The target was a PPC domain-containing protein from Bacillota.

Target sequence: MANLYVKKMEGHSGRRLAFRLAYGCDLLEALQGIVEEADVLFGSINFLGAVQKARVGYYLQDEKRFITLDLDEPMEILSGLGNVSLKDGKPFVHAHVTFLDRTGTIRGGHLLPGTIVFAGEVFIEELELPAPPERVDDPVTGLSLWE

Starting antibody Fv, numbered sequentially along each chain: VH: DVQLQESGPSLVKPSQTLSLTCSVTGDSARRMDLSWIRKFPGNRLEYMGYVLRRGNTDYNPSLKSRISITRDTSKNQYYLDLNSVTTEDTATYYCANGALKYWGQGTLVTVSA VL: DIVLTQSPATLSVTPGNSVSLSCRASQSVGNSLHWYQQKSHESPRLLIKAASTRMSGIPSRFSGSGSGTDFTLSINSVETEDFGMYFCQQDESPIWTFGGGTKLEIK

Backbone model:
Amino acid sequence: MANLYVKKMEGHSGRRLAFRLAYGCDLLEALQGIVEEADVLFGSINFLGAVQKARVGYYLQDEKRFITLDLDEPMEILSGLGNVSLKDGKPFVHAHVTFLDRTGTIRGGHLLPGTIVFAGEVFIEELELPAPPERVDDPVTGLSLWE
Amino acid sequence: DVQLQESGPSLVKPSQTLSLTCSVTGDSARRMDLSWIRKFPGNRLEYMGYVLRRGNTDYNPSLKSRISITRDTSKNQYYLDLNSVTTEDTATYYCANGALKYWGQGTLVTVSA
Amino acid sequence: DIVLTQSPATLSVTPGNSVSLSCRASQSVGNSLHWYQQKSHESPRLLIKAASTRMSGIPSRFSGSGSGTDFTLSINSVETEDFGMYFCQQDESPIWTFGGGTKLEIK
């Protein structure tokens, strides 16, 4: 028996939403506020733009904890990829970002609060299904993952 | 938590349309997706289909030509219409949420001349 | 359609003894297999979701195991309130299907 996945989910396309982010807002807090206001229960998020500065995480798999990286400089957002899902009954944003700094070096990580928008353009695509997943603690990885 | 209650006629004549209502109350009623399930004599359960909160539906292929599941979000009510019934449609009909965790009490519908 | 075959159809047990109920799927459903109890004149009650996750409020004597095509619901030290029908249900592929049920009755 091949175990390619823990859970398969099949649904329908829901709404397709697009936003231009406000200058100077916190990127993660803005995404979180958008999904809460729009009541998005499950979906994909992508974005691009630029930041004035960033704060990202990196997961230490052996220690099962995040470390924080402060990237205190203006950078391009080359890609922002994320999803929204329920955690404790509320929409929850999980996103990763890649940046380009002024020297042409690629940086990035797990998006954290403290990342300040210069410009941001966001798409959100809902996936509708009869039992949208909840995020729960996974003892194998130490991460909060879809149940 | 939510509460679900089925209502409608208990007797329907062959060739007519069976129409049922599911009324939903409780904390998450506004977000709820709704499924219809029926239990035949002899304890066989059949999943009939669902309607999601944005209006998407999916139906059991065996019923697809005869079934319609709809909703009225202003009333938190959901409707099952099953056309052209026969005696083989005699069953206890349940509504349940999308995850099939919360179920109504069930209503027996008999199809008989 | 994914066919779920439950066995045995009827299982007679003396209270205090333990039993196992089988559900076999016609193709893999991963862990997307759920167990329900239905007593006379009641609605189905979700016992176990995702093959092995016991729902809140369900006694610890109930447990589920298996993945893919072969699943088991175990009841350790059956109590009198446990008698009734037990169904498995899959949500791996639309349209969802139920097993034919196992009737648990007093011996």

Every structure and every effect on binding described here was computed, not measured in an experiment.

The first candidate carried heavy-chain p.Arg31Lys + p.Arg53Phe, and computed binding went down sharply. Both arginines had formed salt bridges with target Asp39. Arg31, in CDR-H1, had also hydrogen-bonded to the backbone of target Gly89, while Arg53, in CDR-H2, had bonded to the Asp39 backbone and rested against target Leu41. Lysine keeps the charge but offers fewer hydrogen-bond donors, and phenylalanine has neither. A weaker hold on Asp39 was thus a plausible cause, although the variant could not be placed reliably on the target.

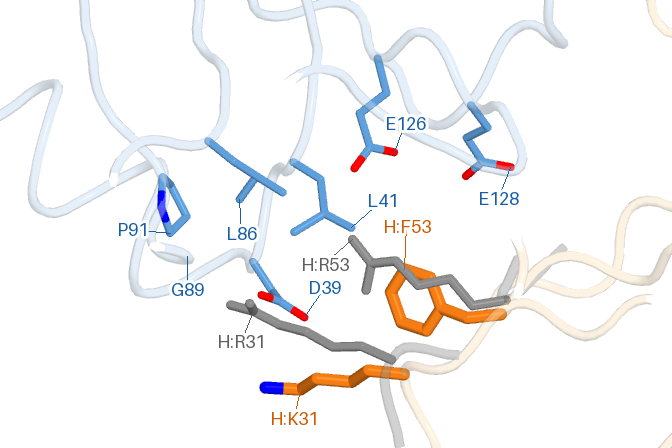
Heavy-chain p.Arg31Lys + p.Arg53Phe near target Asp39, Leu41 and Gly89, with old side chains gray, new ones orange and target residues blue. Throughout, dashed lines are the polar contacts of just the one model drawn; the text counts only contacts that most of the models share.

Heavy-chain p.Arg31Tyr + p.Arg53Lys, also made from the starting design, was predicted to be strongly deleterious. This time the positive charge stayed at position 53 and the aromatic ring went to position 31. Again both guanidinium groups facing target Asp39 were gone, and again no dependable binding geometry emerged. Neither replacement could be blamed individually.

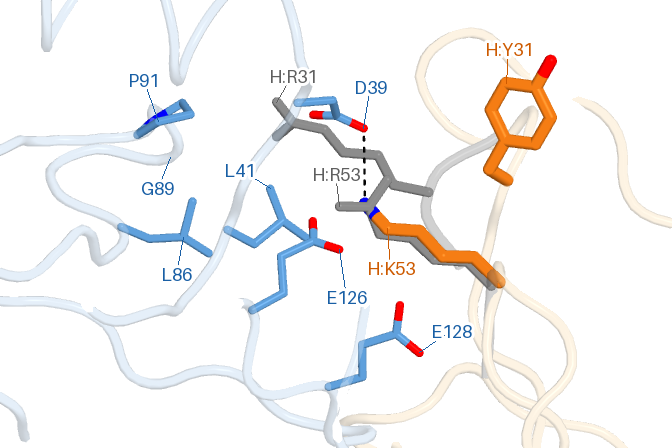
Heavy-chain p.Arg31Tyr + p.Arg53Lys beside target Asp39, Leu41 and Gly89.

With heavy-chain p.Tyr50Leu + p.Gly98Val, the antibody was far less likely to bind, by the model. Tyr50 in CDR-H2 had hydrogen-bonded to target His12 and lain against both His12 and Pro130; leucine has neither its hydroxyl nor its flat ring. Gly98 in CDR-H3 had only grazed target Pro130 and Ala131, but a branched valine might have crowded that spot or strained the loop. The modelled complex was too uncertain to test these ideas, and the starting design remained the running best.

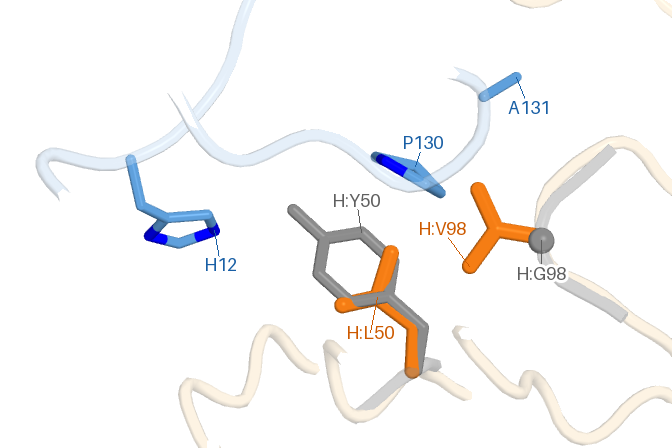
Heavy-chain p.Tyr50Leu + p.Gly98Val, superimposed on the earlier design's pose, with target His12, Pro130 and Ala131.

Light-chain p.Glu92Thr, in CDR-L3, was predicted to be neutral. The glutamate had hydrogen-bonded to target Tyr5 and leaned on Lys8, whereas the shorter threonine scarcely reached Lys8. Elsewhere, light-chain Thr53 came into contact with target Glu147. Either the glutamate's contacts were worth little or the new one offset their loss. The replacement was not kept.

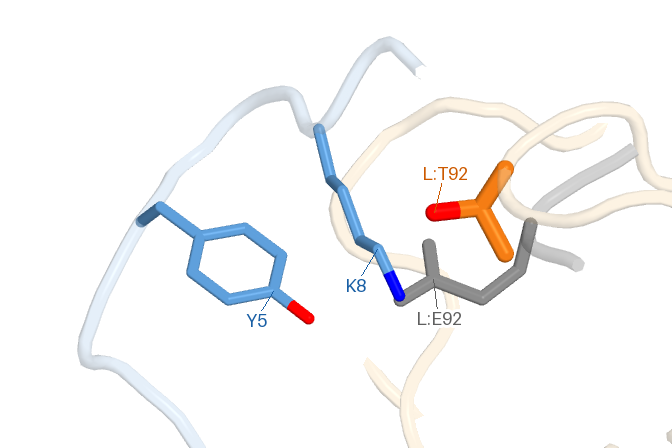
Light-chain p.Glu92Thr with target Tyr5 and Lys8.

Heavy-chain p.Arg31His left computed binding about where it was. Histidine made no lasting contact, giving up the arginine's links to target Asp39 and Gly89. Meanwhile, the hydrogen bond to the Asp39 backbone passed from heavy-chain Arg53 to its neighbor Arg54. The salt bridge from position 31 appeared dispensable, perhaps because other arginines still engaged Asp39. The running best was unchanged.

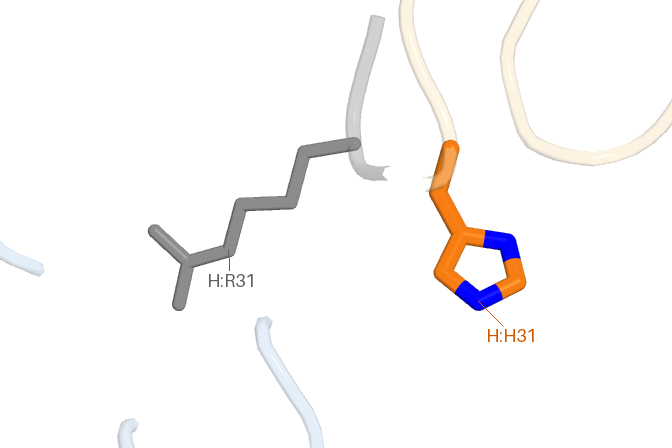
Heavy-chain p.Arg31His, with the old binder superimposed on the new pose and no target residue near enough to draw.

Computed binding went up with heavy-chain p.Asp33Asn, in CDR-H1. The aspartate had only brushed target Leu129 and Pro130. Asparagine hydrogen-bonded to the backbone of both and settled against the proline, and heavy-chain Arg30 gained a salt bridge with target Asp39. The two side chains are almost the same size, but an amide can donate hydrogen bonds to backbone carbonyls, which a carboxylate cannot, and it costs less to remove from water. That probably explained the gain. This candidate became the running best.

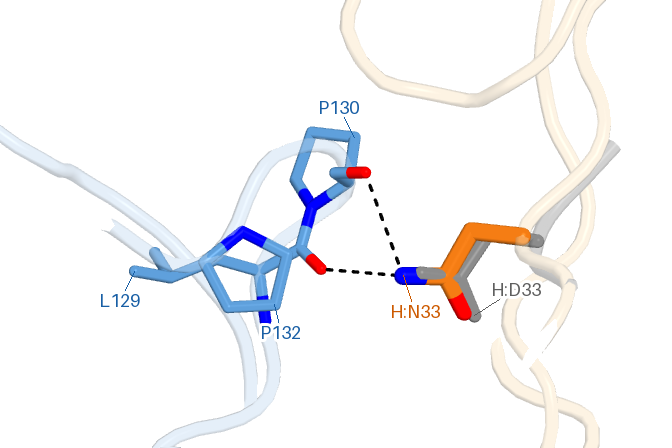
Heavy-chain p.Asp33Asn next to target Leu129, Pro130 and Pro132.

Heavy-chain p.Arg31Lys + light-chain p.Pro94Thr was about as likely to bind as the running best, by the model. Despite its charge, lysine held none of the arginine's contacts with target Asp39, Leu41 and Gly89. In CDR-L3, threonine lay against target Glu10 as proline had. The pair was not carried forward, but it added to the evidence that Arg31 contributed less than its contacts suggested.

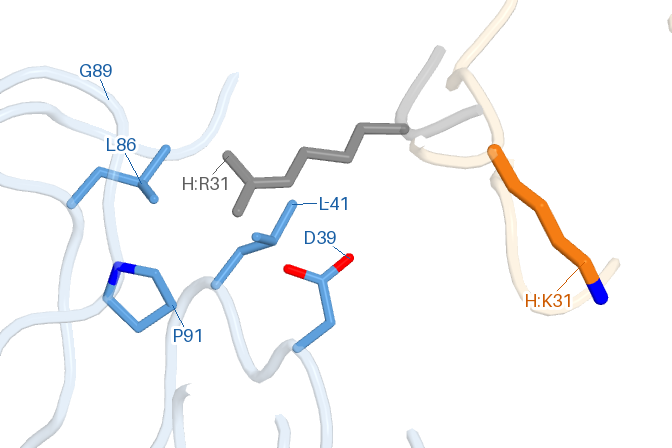
Heavy-chain p.Arg31Lys near target Asp39, Leu41 and Gly89.

Light-chain p.Glu92Tyr made no appreciable difference to computed binding. Tyrosine preserved the hydrogen bond to target Tyr5 and the packing against Lys8, and added packing against Tyr5. It gave up the salt bridge that glutamate made with Lys8 in the running best. The exchange of charge for surface contact seemed roughly even, and glutamate stayed.

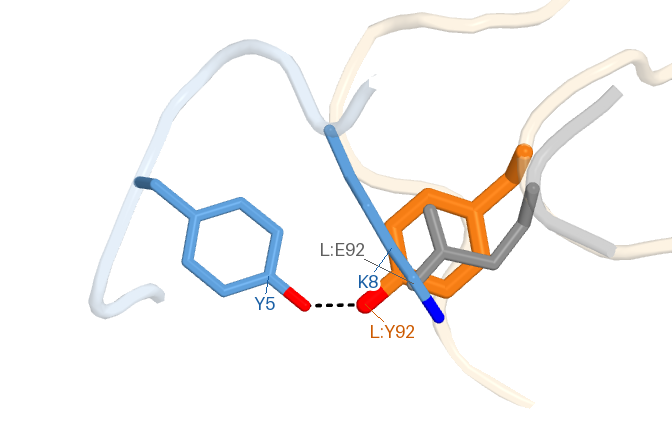
Light-chain p.Glu92Tyr beside target Tyr5 and Lys8.

On its own, heavy-chain p.Arg53Lys was predicted to be deleterious. Lysine retained the salt bridge with target Asp39 and no longer sat close to the like-charged target Arg15, but it lost the hydrogen bond to the Asp39 backbone and the contact with Leu41. Charge alone was apparently insufficient: the longer arginine, with its flat guanidinium group, could serve several partners at once. Arg53 was retained.

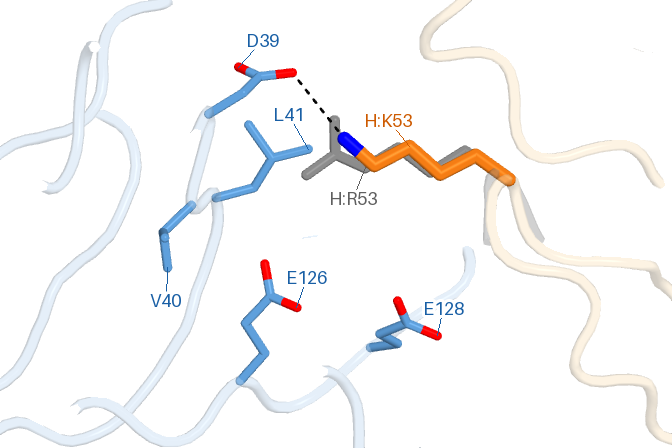
Heavy-chain p.Arg53Lys with target Asp39, Val40 and Leu41.

Light-chain p.Glu92Thr + p.Trp96Phe made the antibody more likely to bind, by the model. Threonine surrendered the bonds to target Tyr5 and Lys8, only skimming Lys8 and Glu10, while phenylalanine in the same loop took over tryptophan's contact with target Pro130. Heavy-chain Asp58 gained a hydrogen bond to target His12, and heavy-chain Arg31 packed against target Asp39. Because p.Glu92Thr had been neutral earlier, the smaller ring may have let the interface seat better, though it was never tested alone. Both replacements entered the running best.

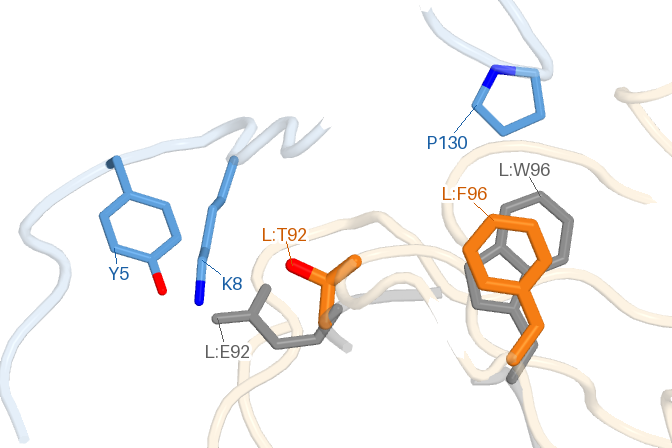
Light-chain p.Glu92Thr + p.Trp96Phe with target Tyr5, Lys8 and Pro130.

The next candidate, heavy-chain p.Gly98Asn + light-chain p.Thr92Pro, sent computed binding steeply down. The contacts did not explain this: asparagine grazed target Pro130 much as glycine had, losing only a faint touch on Ala131, and proline met target Lys8 more closely than threonine. Loop shape might have been responsible, since glycine permits unusual backbone angles and proline restricts them. Both replacements were discarded.

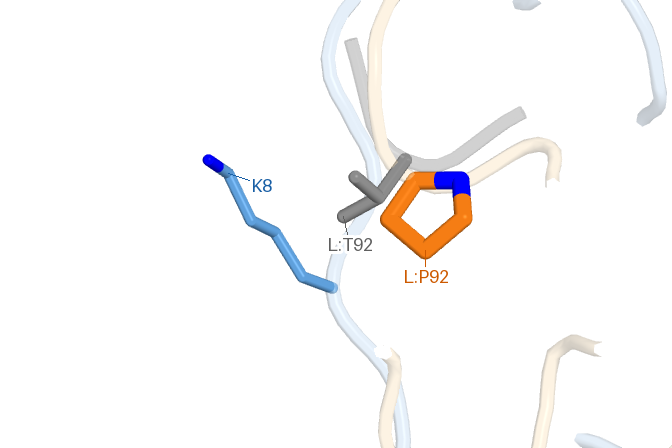
Light-chain p.Thr92Pro next to target Lys8.

Heavy-chain p.Asn56Arg + light-chain p.Pro94Leu was predicted to be beneficial. Asn56, in CDR-H2, had simply rested against target His12. Arginine kept that contact and reached further, hydrogen-bonding to the backbone of target Ser13 and forming a salt bridge with Glu128. Leucine extended proline's contact with target Glu10 along Gly11 and His12.

Elsewhere, heavy-chain Arg54 bonded to the backbone of target Ala38, light-chain Ser32 bonded to target Lys7, and light-chain Ala50 met target Glu147, while heavy-chain Arg31 kept only its salt bridge. Both longer side chains plausibly helped, but their shares could not be separated. The pair joined the running best.

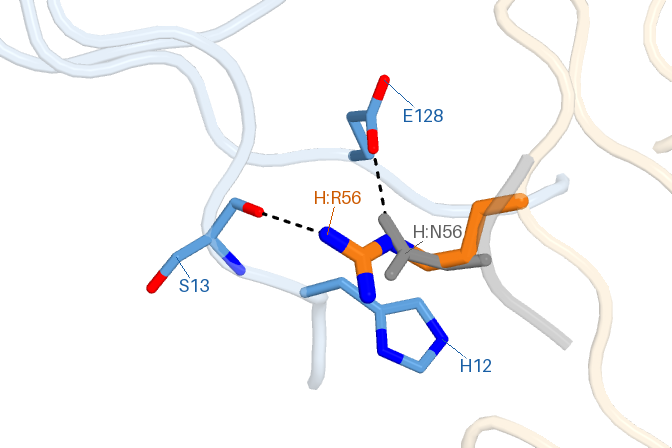
Heavy-chain p.Asn56Arg with target His12, Ser13 and Glu128.

After light-chain p.Asn31Ala + p.Leu94Tyr, computed binding went down. In CDR-L1, alanine preserved the packing and the backbone-to-backbone hydrogen bond with target Val6 but lost asparagine's bond to Lys7. Tyrosine hardly touched target Glu10 and left Gly11 and His12, suggesting that its rigid ring fitted this stretch less well than leucine. Light-chain Ser32 also let go of target Lys7, as did light-chain Ala50 and Thr53 of target Glu147. Either replacement could have been responsible, and neither was kept.

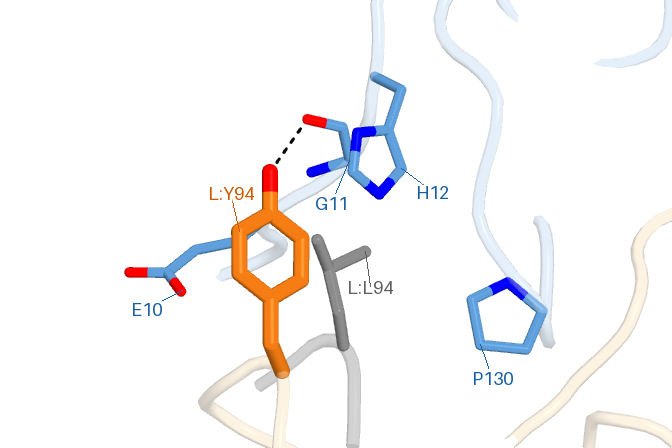
Light-chain p.Leu94Tyr beside target Glu10, Gly11 and His12.

A candidate with heavy-chain p.Arg54Ile + light-chain p.Gly30Asp was much less likely to bind, by the model. Although close to the positive target Arg15, Arg54 in CDR-H2 had formed a salt bridge with target Glu126 and bonded to the Ala38 backbone. Isoleucine merely lay against target Glu128. Its neighbors changed partners as well: heavy-chain Arg56 lost its bonds to target Ser13 and Glu128, heavy-chain Arg53 paired with Glu128, and heavy-chain Arg56 and Asp58 bonded to target His12.

In CDR-L1, where glycine had only brushed target Tyr5 and Val6, aspartate packed against Tyr5 and Lys7 and bonded to the Lys8 backbone. Disruption of the CDR-H2 network probably outweighed these additions, though the aspartate may have carried its own cost. The running best stood.

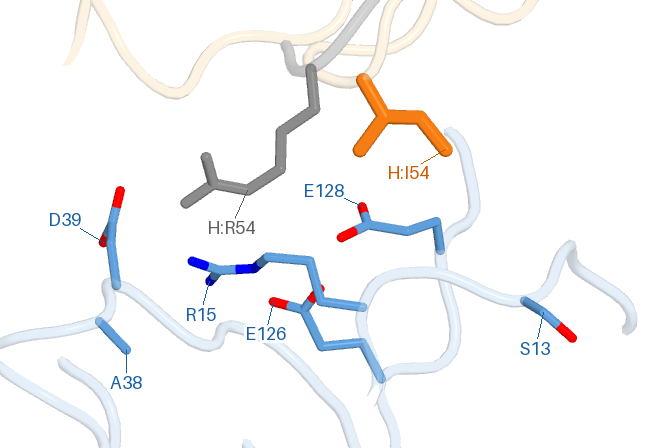
Heavy-chain p.Arg54Ile among target Arg15, Ala38, Glu126 and Glu128.

The best design overall carried heavy-chain p.Asp33Asn + p.Asn56Arg and light-chain p.Glu92Thr + p.Pro94Leu + p.Trp96Phe. Its computed binding was far above that of the starting design, and its interface was modelled with confidence.

Final sequence: VH: DVQLQESGPSLVKPSQTLSLTCSVTGDSARRMNLSWIRKFPGNRLEYMGYVLRRGRTDYNPSLKSRISITRDTSKNQYYLDLNSVTTEDTATYYCANGALKYWGQGTLVTVSA VL: DIVLTQSPATLSVTPGNSVSLSCRASQSVGNSLHWYQQKSHESPRLLIKAASTRMSGIPSRFSGSGSGTDFTLSINSVETEDFGMYFCQQDTSLIFTFGGGTKLEIK

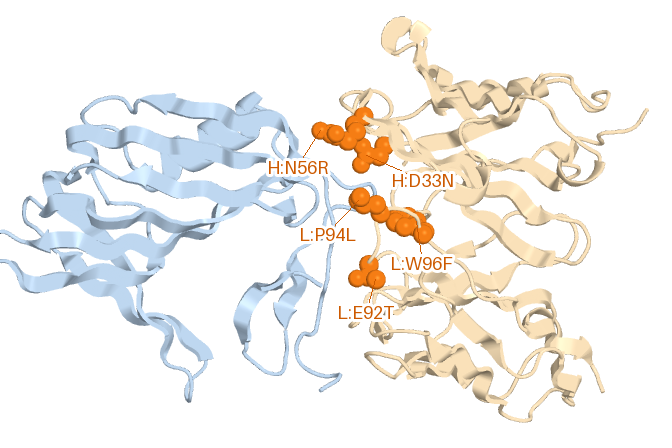
The whole final complex, with the target pale blue, the binder pale orange and side chains that differ from the start as orange spheres.

Against this target, the predictions favored arginines at heavy-chain positions 53, 54 and 56, which paired with target Asp39, Glu126 and Glu128 while also bonding to the target backbone. Around target Leu129 and Pro130, they favored a neutral hydrogen-bond donor at heavy-chain position 33, with nonpolar packing from heavy-chain Tyr50 and Leu52 and light-chain Phe96. Along the target's N-terminal stretch, the preferred design placed light-chain Leu94 against Glu10 through His12, and the small polar light-chain Asn31 and Ser32 beside target Lys7. Light-chain Lys49, Ala50 and Thr53 held target Glu147.

Heavy-chain position 31 tolerated histidine or lysine, and light-chain position 92 accepted glutamate, threonine or tyrosine. The predictions argued against aspartate at heavy-chain position 33 and even a conservative lysine at 53. On the weaker evidence of paired replacements, they also disfavored replacing heavy-chain Tyr50, Arg54 or Gly98, or giving the light chain alanine at 31, proline at 92 or tyrosine at 94.